User: The target is a DUF982 domain-containing protein from Acetobacteraceae: MSVETSKIGRKCERAVITAYQELREVGQPDMQAFAACTTLYRIHHPESSLTEARRLVAEWIDHHIVRKAKGKTPGCNC

The starting design is a 78-residue minibinder: NLVEALLRIIQRKVDEGPGDDGEDAVDLIALVFAQVKEENPSESRIREIRRRARRIIRRIAKINPEAARIAQEILDRN

Structure prediction before any mutation:
């Protein structure tokens, strides 16, 4: 049951990543941007637990945002 | 404040508006009202948020009428 992440779909993933990026760009603290993204995920998936939503959102942000912010990583083979 | 940050993000997206903003804007509007319910702000603040959302939805309608219709339903429920 808890491995249904592949059924969530890219629409929710895209919405979450977009919201996180935009919130961080306007200066929202990381914690508030993350909490907002978890709320957005649960809007799409009201049956999911808060713990599961936080885990998935954190994974998506790390995967997509860390890569996009690589220009801030001088040790990234640069 | 998270709600204010979200409204600024949505406003900027519709002002600079590529067509894909319609889908992102709908998700962010839903998130705004989820946060309003959680924060339970004053009536005057809710009225201001609703007024700003209506202006944004009118701009979305010029770009993506289908997205504006969905966003209007969200506004009407909140």
């Amino acid at each position: 049951m808890s491995v249904e992440t592949s059924k969530i779909g890219r629409k929710c993933e895209r919405a979450v990543i977009t919201a996180y990026q935009e919130l961080r760009e306007v200066g929202q603290p990381d914690m508030q941007a993350f909490a907002a993204c978890t709320t957005l995920y649960r809007i799409h998936h009201p049956e999911s637990s808060l713990t599961e939503a936080r885990r998935l959102v954190a994974e998506w942000i790390d995967h997509h945002i860390v890569r996009k912010a690589k220009g801030k990583t001088p040790g990234c083979n640069c | 404040n998270l709600v204010e940050a979200l409204l600024r993000i949505i406003q900027r997206k519709v002002d600079e508006g590529p067509g894909d903003d319609g889908e992102d804007a709908v998700d962010l509007i839903a998130l705004v009202f989820a946060q309003v319910k959680e924060e339970n702000p004053s009536e005057s603040r809710i009225r201001e948020i609703r007024r700003r959302a209506r202006r944004i939805i009118r701009r979305i309608a010029k770009i993506n009428p289908e997205a504006a219709r969905i966003a209007q339903e969200i506004l009407d429920r909140n």

How does it sit?

Model: All structures and outcomes here are computed predictions, plausible but unmeasured. Residues are the binder's unless marked as the target's. In helix 1, L2, L6 and I9 gather around target L23, while K13 forms a salt bridge with target E22. In helix 2, L31 rests against target A36, T39 and L40.

User: A5 touches target Q28, and D24 pairs with target R14. Does predicted binding survive A5T and D24N intact?

Model: Yes, it is expected to stay about level, so the start remains the current lead. T5 adds a hydrogen bond to target Q28, perhaps offsetting the lost salt bridge.

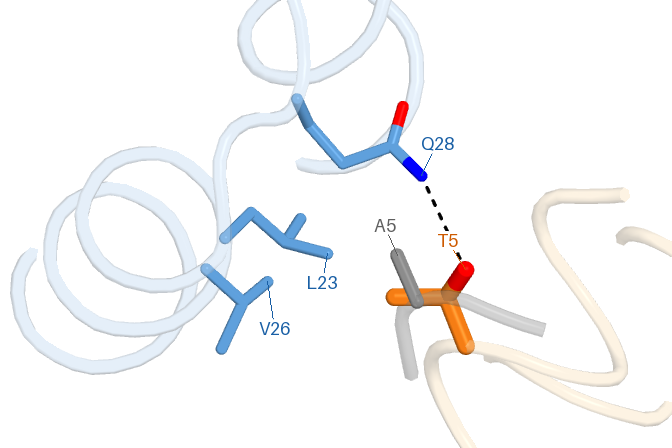
A5T near target L23, V26 and Q28, with the old side chain gray, the new orange and target residues blue. In every panel, a dashed line is a polar contact in that particular model; the text goes by what most predictions agree on, which may be fewer bonds.

User: N1 grazes target Q28, and Q35 has no steady contact. Would you expect N1S and Q35I to destabilise the complex?

Model: No, it is likely stabilised, and this mutant becomes the current lead. S1 still grazes target Q28, while I35 meets target A36, possibly burying more nonpolar surface.

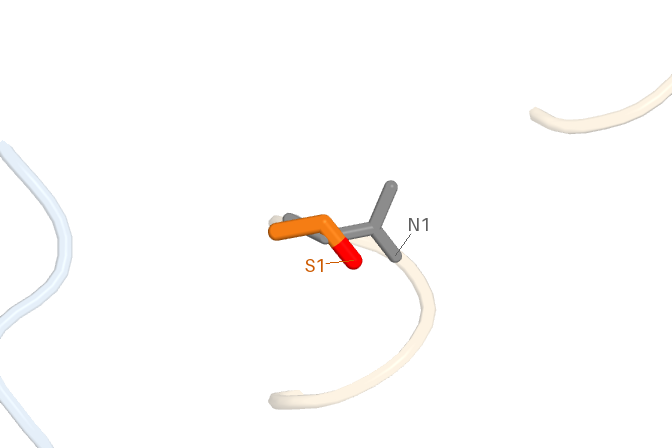
N1S, with no target residue close enough to draw.

User: L2 and I9 touch target L23, L28 brushes target A19, and L31 meets target L40. Are L2F, I9M, L28Y and L31K tolerated without losing predicted affinity?

Model: No, predicted affinity falls sharply, and no reliable pose emerges. Burying lysine's charge is one suspect among these replacements.

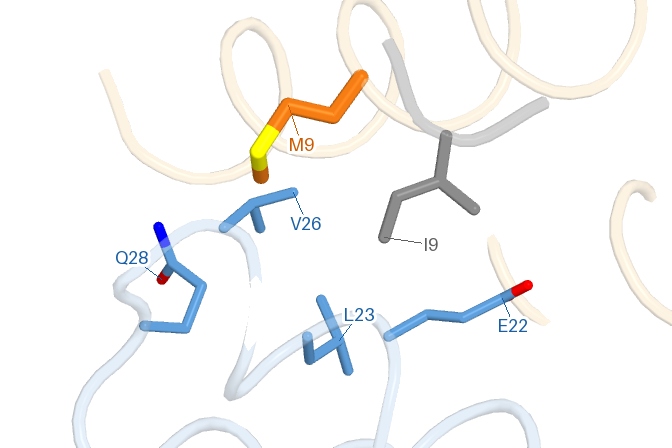
I9M laid onto the earlier pose, near target E22, L23 and V26.

User: S1 skims target Q28, and L2 lies against target L23 and A36. After S1H and L2R, does modelled binding go down?

Model: Yes, it is predicted to drop steeply, leaving the placement uncertain. Arginine probably suits leucine's nonpolar site poorly.

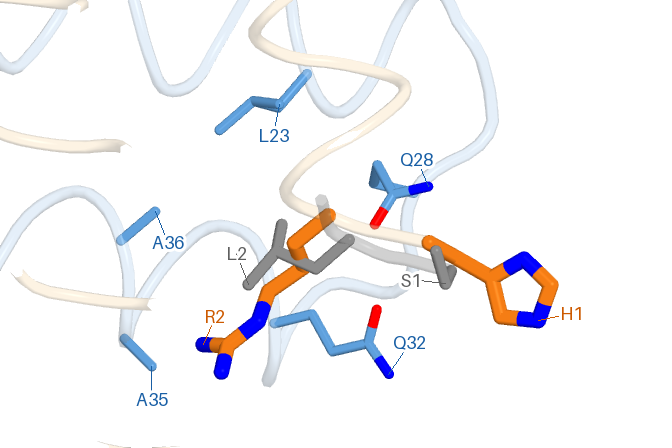
L2R and S1H near target L23, Q28 and A36.

User: A30 and L31 both contact target I43. Does predicted binding survive A30K and L31I?

Model: No, it is expected to weaken greatly, with no dependable pose. Lysine may crowd target I43, or isoleucine's branching may fit badly.

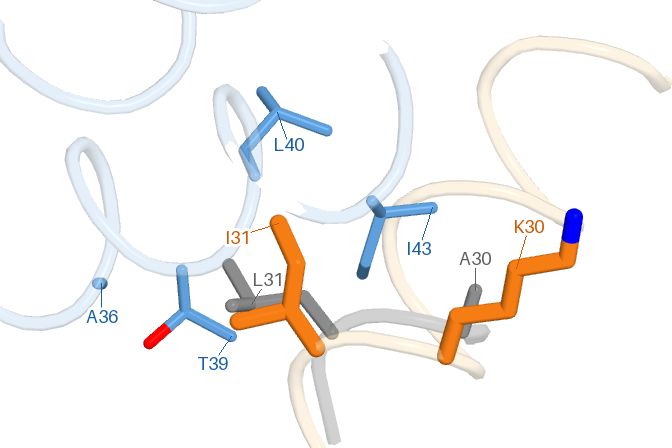
L31I and A30K near target A36, T39, L40 and I43.

User: L31 spans target A36, T39, L40 and I43, while I56 in helix 3 has no steady contact. Would you expect L31V and I56A to destabilise the complex?

Model: No, it is likely stabilised, making this the current lead. V31 keeps those contacts except target A36, L2 gains target Q32, and D27 gains target L40. A smaller residue 31 may let the helices settle closer, though I56A could contribute.

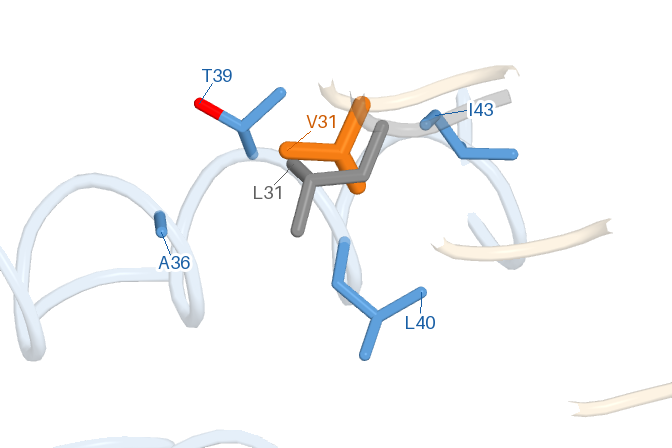
L31V near target A36, T39, L40 and I43.

User: K13 and E23 form salt bridges with target E22 and K11 respectively, while A34 and I35 graze target T39. Are K13N, E23L, A34N and I35F tolerated?

Model: No, predicted affinity is lost. Binder L23 reaches target A15, T18 and A19, and N34 and F35 meet target T39, but losing both salt bridges may outweigh that.

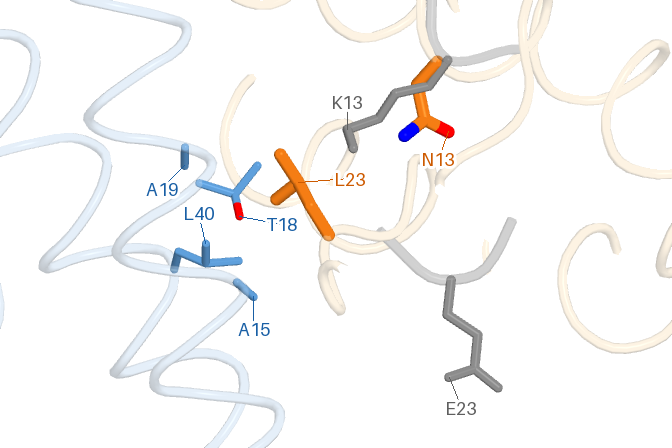
E23L and K13N near target A15, T18 and A19, with the old binder laid onto the new pose.

User: L2 nestles among target L23, Q32 and A36, and R12 brushes target E22 and E25. Do L2E and R12E lower modelled binding?

Model: Yes, it is predicted to fall a long way, with no trustworthy pose. E2 would probably bury a charge, and E12 may repel the target's glutamates.

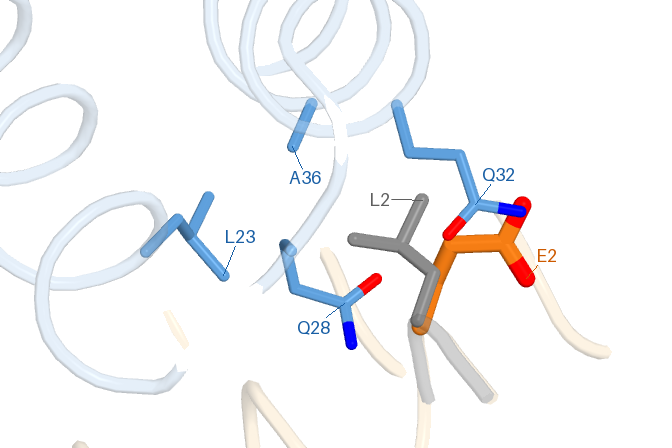
L2E laid onto the earlier pose, near target L23, Q32 and A36.

User: S1 grazes target Q28, while D27 touches target L40 and hydrogen-bonds to target H44. Does predicted binding survive S1H and D27I?

Model: No, it is expected to weaken severely, and the pose is unresolved. Isoleucine cannot supply that hydrogen bond, which may matter, although S1H is not cleared.

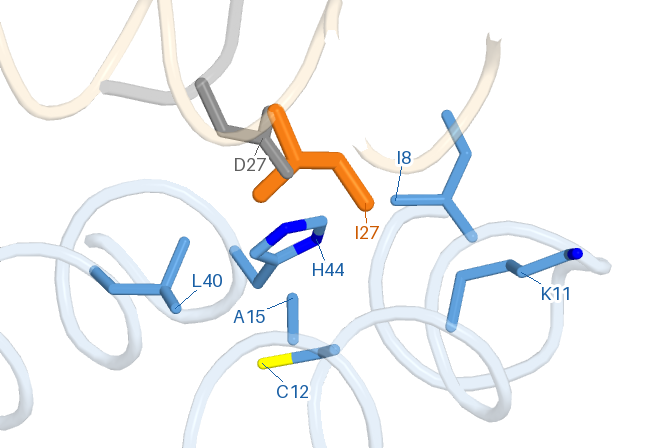
D27I near target K11, L40 and H44.

User: I9 lies against target E22, L23 and V26, and V31 against target T39, L40 and I43. Would you expect I9R and V31W to destabilise the complex?

Model: Yes, it is likely much less stable, with no convincing placement. Tryptophan may overfill its site, while arginine brings charge toward target L23.

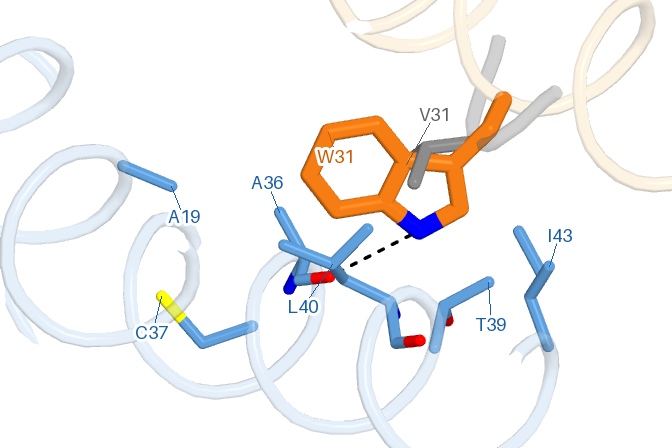
V31W near target T39, L40 and I43.

User: I9 and V31 hold those same contacts, E23 pairs with target K11, and L28 skims target A19 and E22. Are I9L, E23W, L28Y and V31T tolerated?

Model: Yes, and predicted affinity even improves, so this becomes the current lead. Y28 rests on target A19 and hydrogen-bonds to target E22, plausibly compensating for the salt bridge W23 gives up. T31 meets target A36 and T39, and L9 keeps target E22 and L23. No replacement can take sole credit.

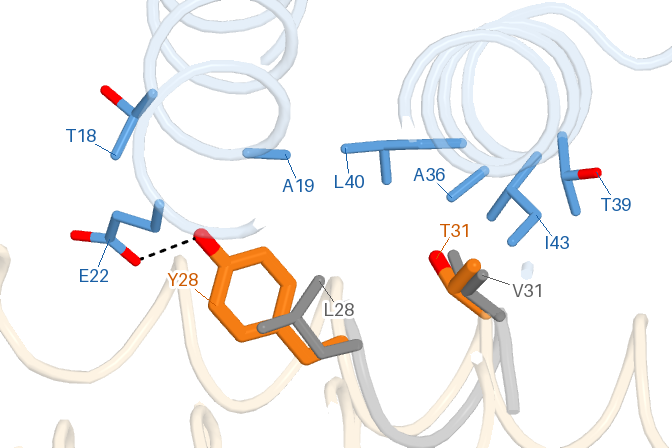
V31T and L28Y near target A19, E22, A36 and T39.

User: R12 pairs with target E25, and E66 with target K7. D24 sits near target E22, and A34 grazes target T39 and I43. After R12M, D24N, A34L and E66H, does modelled binding go down?

Model: Yes, a large drop is predicted. M12 finds target V26 and L34 leans on target T39 and I43, but that packing probably cannot replace the salt bridges.

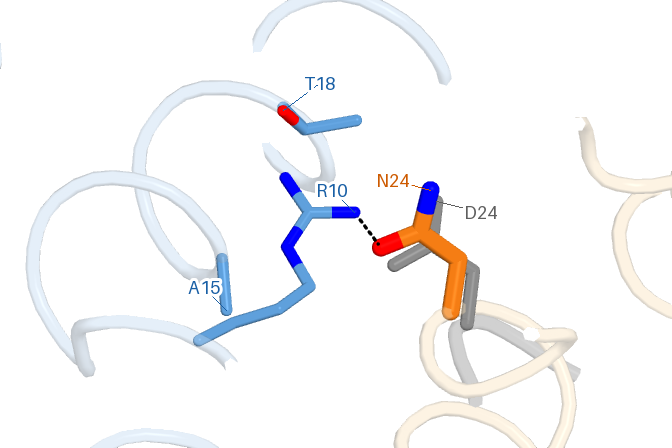
D24N near target R10, A15 and T18.

User: Neither K37 nor I46 steadily touches the target. Does predicted binding survive K37R and I46V?

Model: Yes, it is expected to stay about the same, and the current lead stands. Neither conservative replacement gains a contact, which probably explains it.

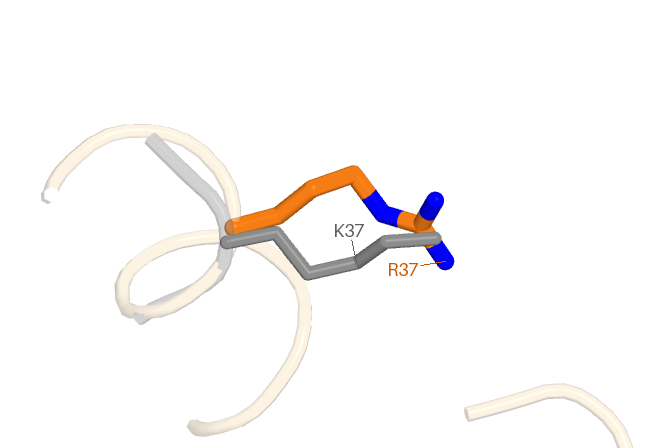
K37R, with no target residue close enough to draw.

User: A5 touches target Q28, K13 pairs with target E22, D24 lies near that glutamate, and I74 has no steady contact. Would you expect A5L, K13R, D24A and I74V to destabilise the complex?

Model: Yes, it is likely strongly destabilised. L5 and R13 keep their partners, but L2 loses target L23 and Q32, and T31 loses target A36. Other contacts form, so the cause is unclear.

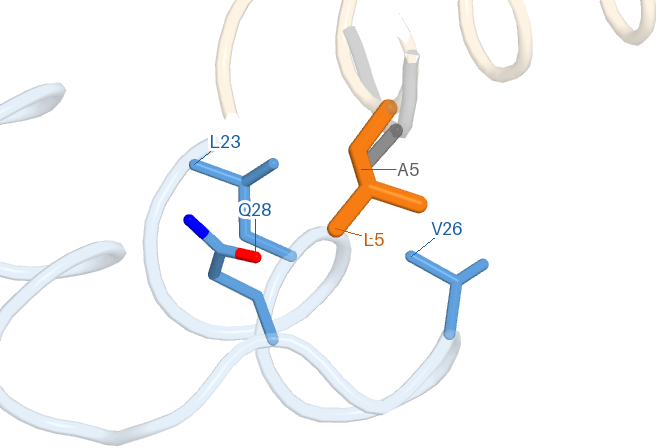
A5L near target L23, V26 and Q28.

User: S1 brushes target Q28, R12 pairs with target E25, D24 neighbours target E22, and Y28 hydrogen-bonds to it. Are S1H, R12Y, D24Q and Y28G tolerated?

Model: No, much predicted affinity is lost, and no clear pose remains. Removing the salt bridge and Y28's ring probably hurts, and glycine may loosen helix 2.

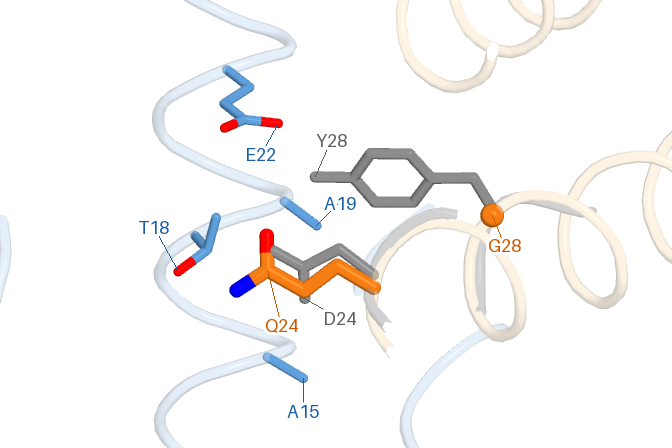
D24Q and Y28G laid onto the earlier pose, near target T18, A19 and E22.

User: A5 meets target Q28, and L9 meets target E22 and L23. Do A5R and L9F lower modelled binding?

Model: Yes, it is predicted to plunge, without a reliable pose. The bulkier side chains may push helix 1 away.

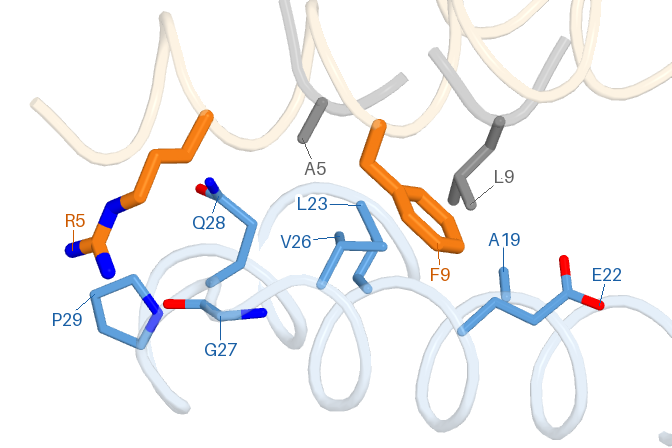
A5R and L9F laid onto the earlier pose, near target E22, L23 and Q28.

User: L6 and L9 share target L23. Does predicted binding survive L6M and L9K?

Model: No, it is expected to weaken. M6 only grazes target L23 and A36, and K9 keeps just target E22, suggesting a looser hydrophobic cluster.

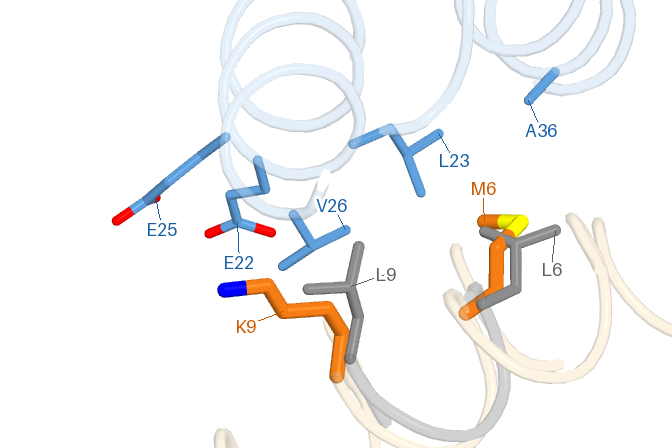
L9K and L6M near target E22, L23 and A36.

User: L9 covers target E22 and L23, and I35 skims target T39. Would you expect L9A and I35R to destabilise the complex?

Model: Yes, it is likely far less stable. R35 rests on target T39, but A9 hardly reaches target E22 and seems too short to cover target L23.

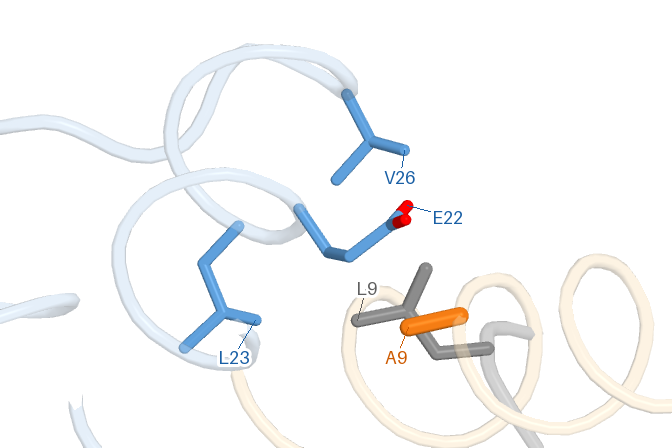
L9A near target E22, L23 and V26.

User: Which design is best overall?

Model: The current lead, carrying N1S, I9L, E23W, L28Y, L31T, Q35I and I56A, is predicted to be far better than the start: SLVEALLRLIQRKVDEGPGDDGWDAVDYIATVFAIVKEENPSESRIREIRRRARRAIRRIAKINPEAARIAQEILDRN

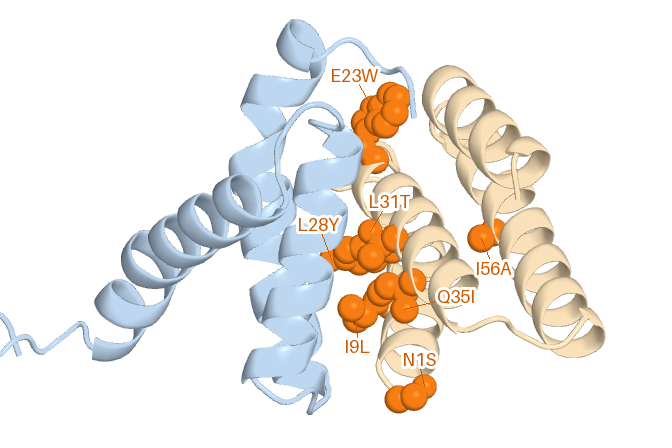
The final complex, with the target pale blue, the binder pale orange and changed side chains as orange spheres.

User: What does this target want from a binder?

Model: The predictions favor leucines at 2, 6 and 9 around target L23, with a small residue at 5 beside target Q28. On helix 2, they favor alanine at 30 against target I43, compact valine or threonine at 31 against target T39, and hydrogen bonds from D27 to target H44 and Y28 to target E22. They also favor keeping the salt bridges from R12, K13 and E66 to target E25, E22 and K7 respectively.

They disfavor charge at 2, 9 or 31, bulk at 5, 30 or 31, a tiny or aromatic residue at 9, and giving up those salt bridges for extra packing. Every mutant combines replacements, so these preferences remain inferences.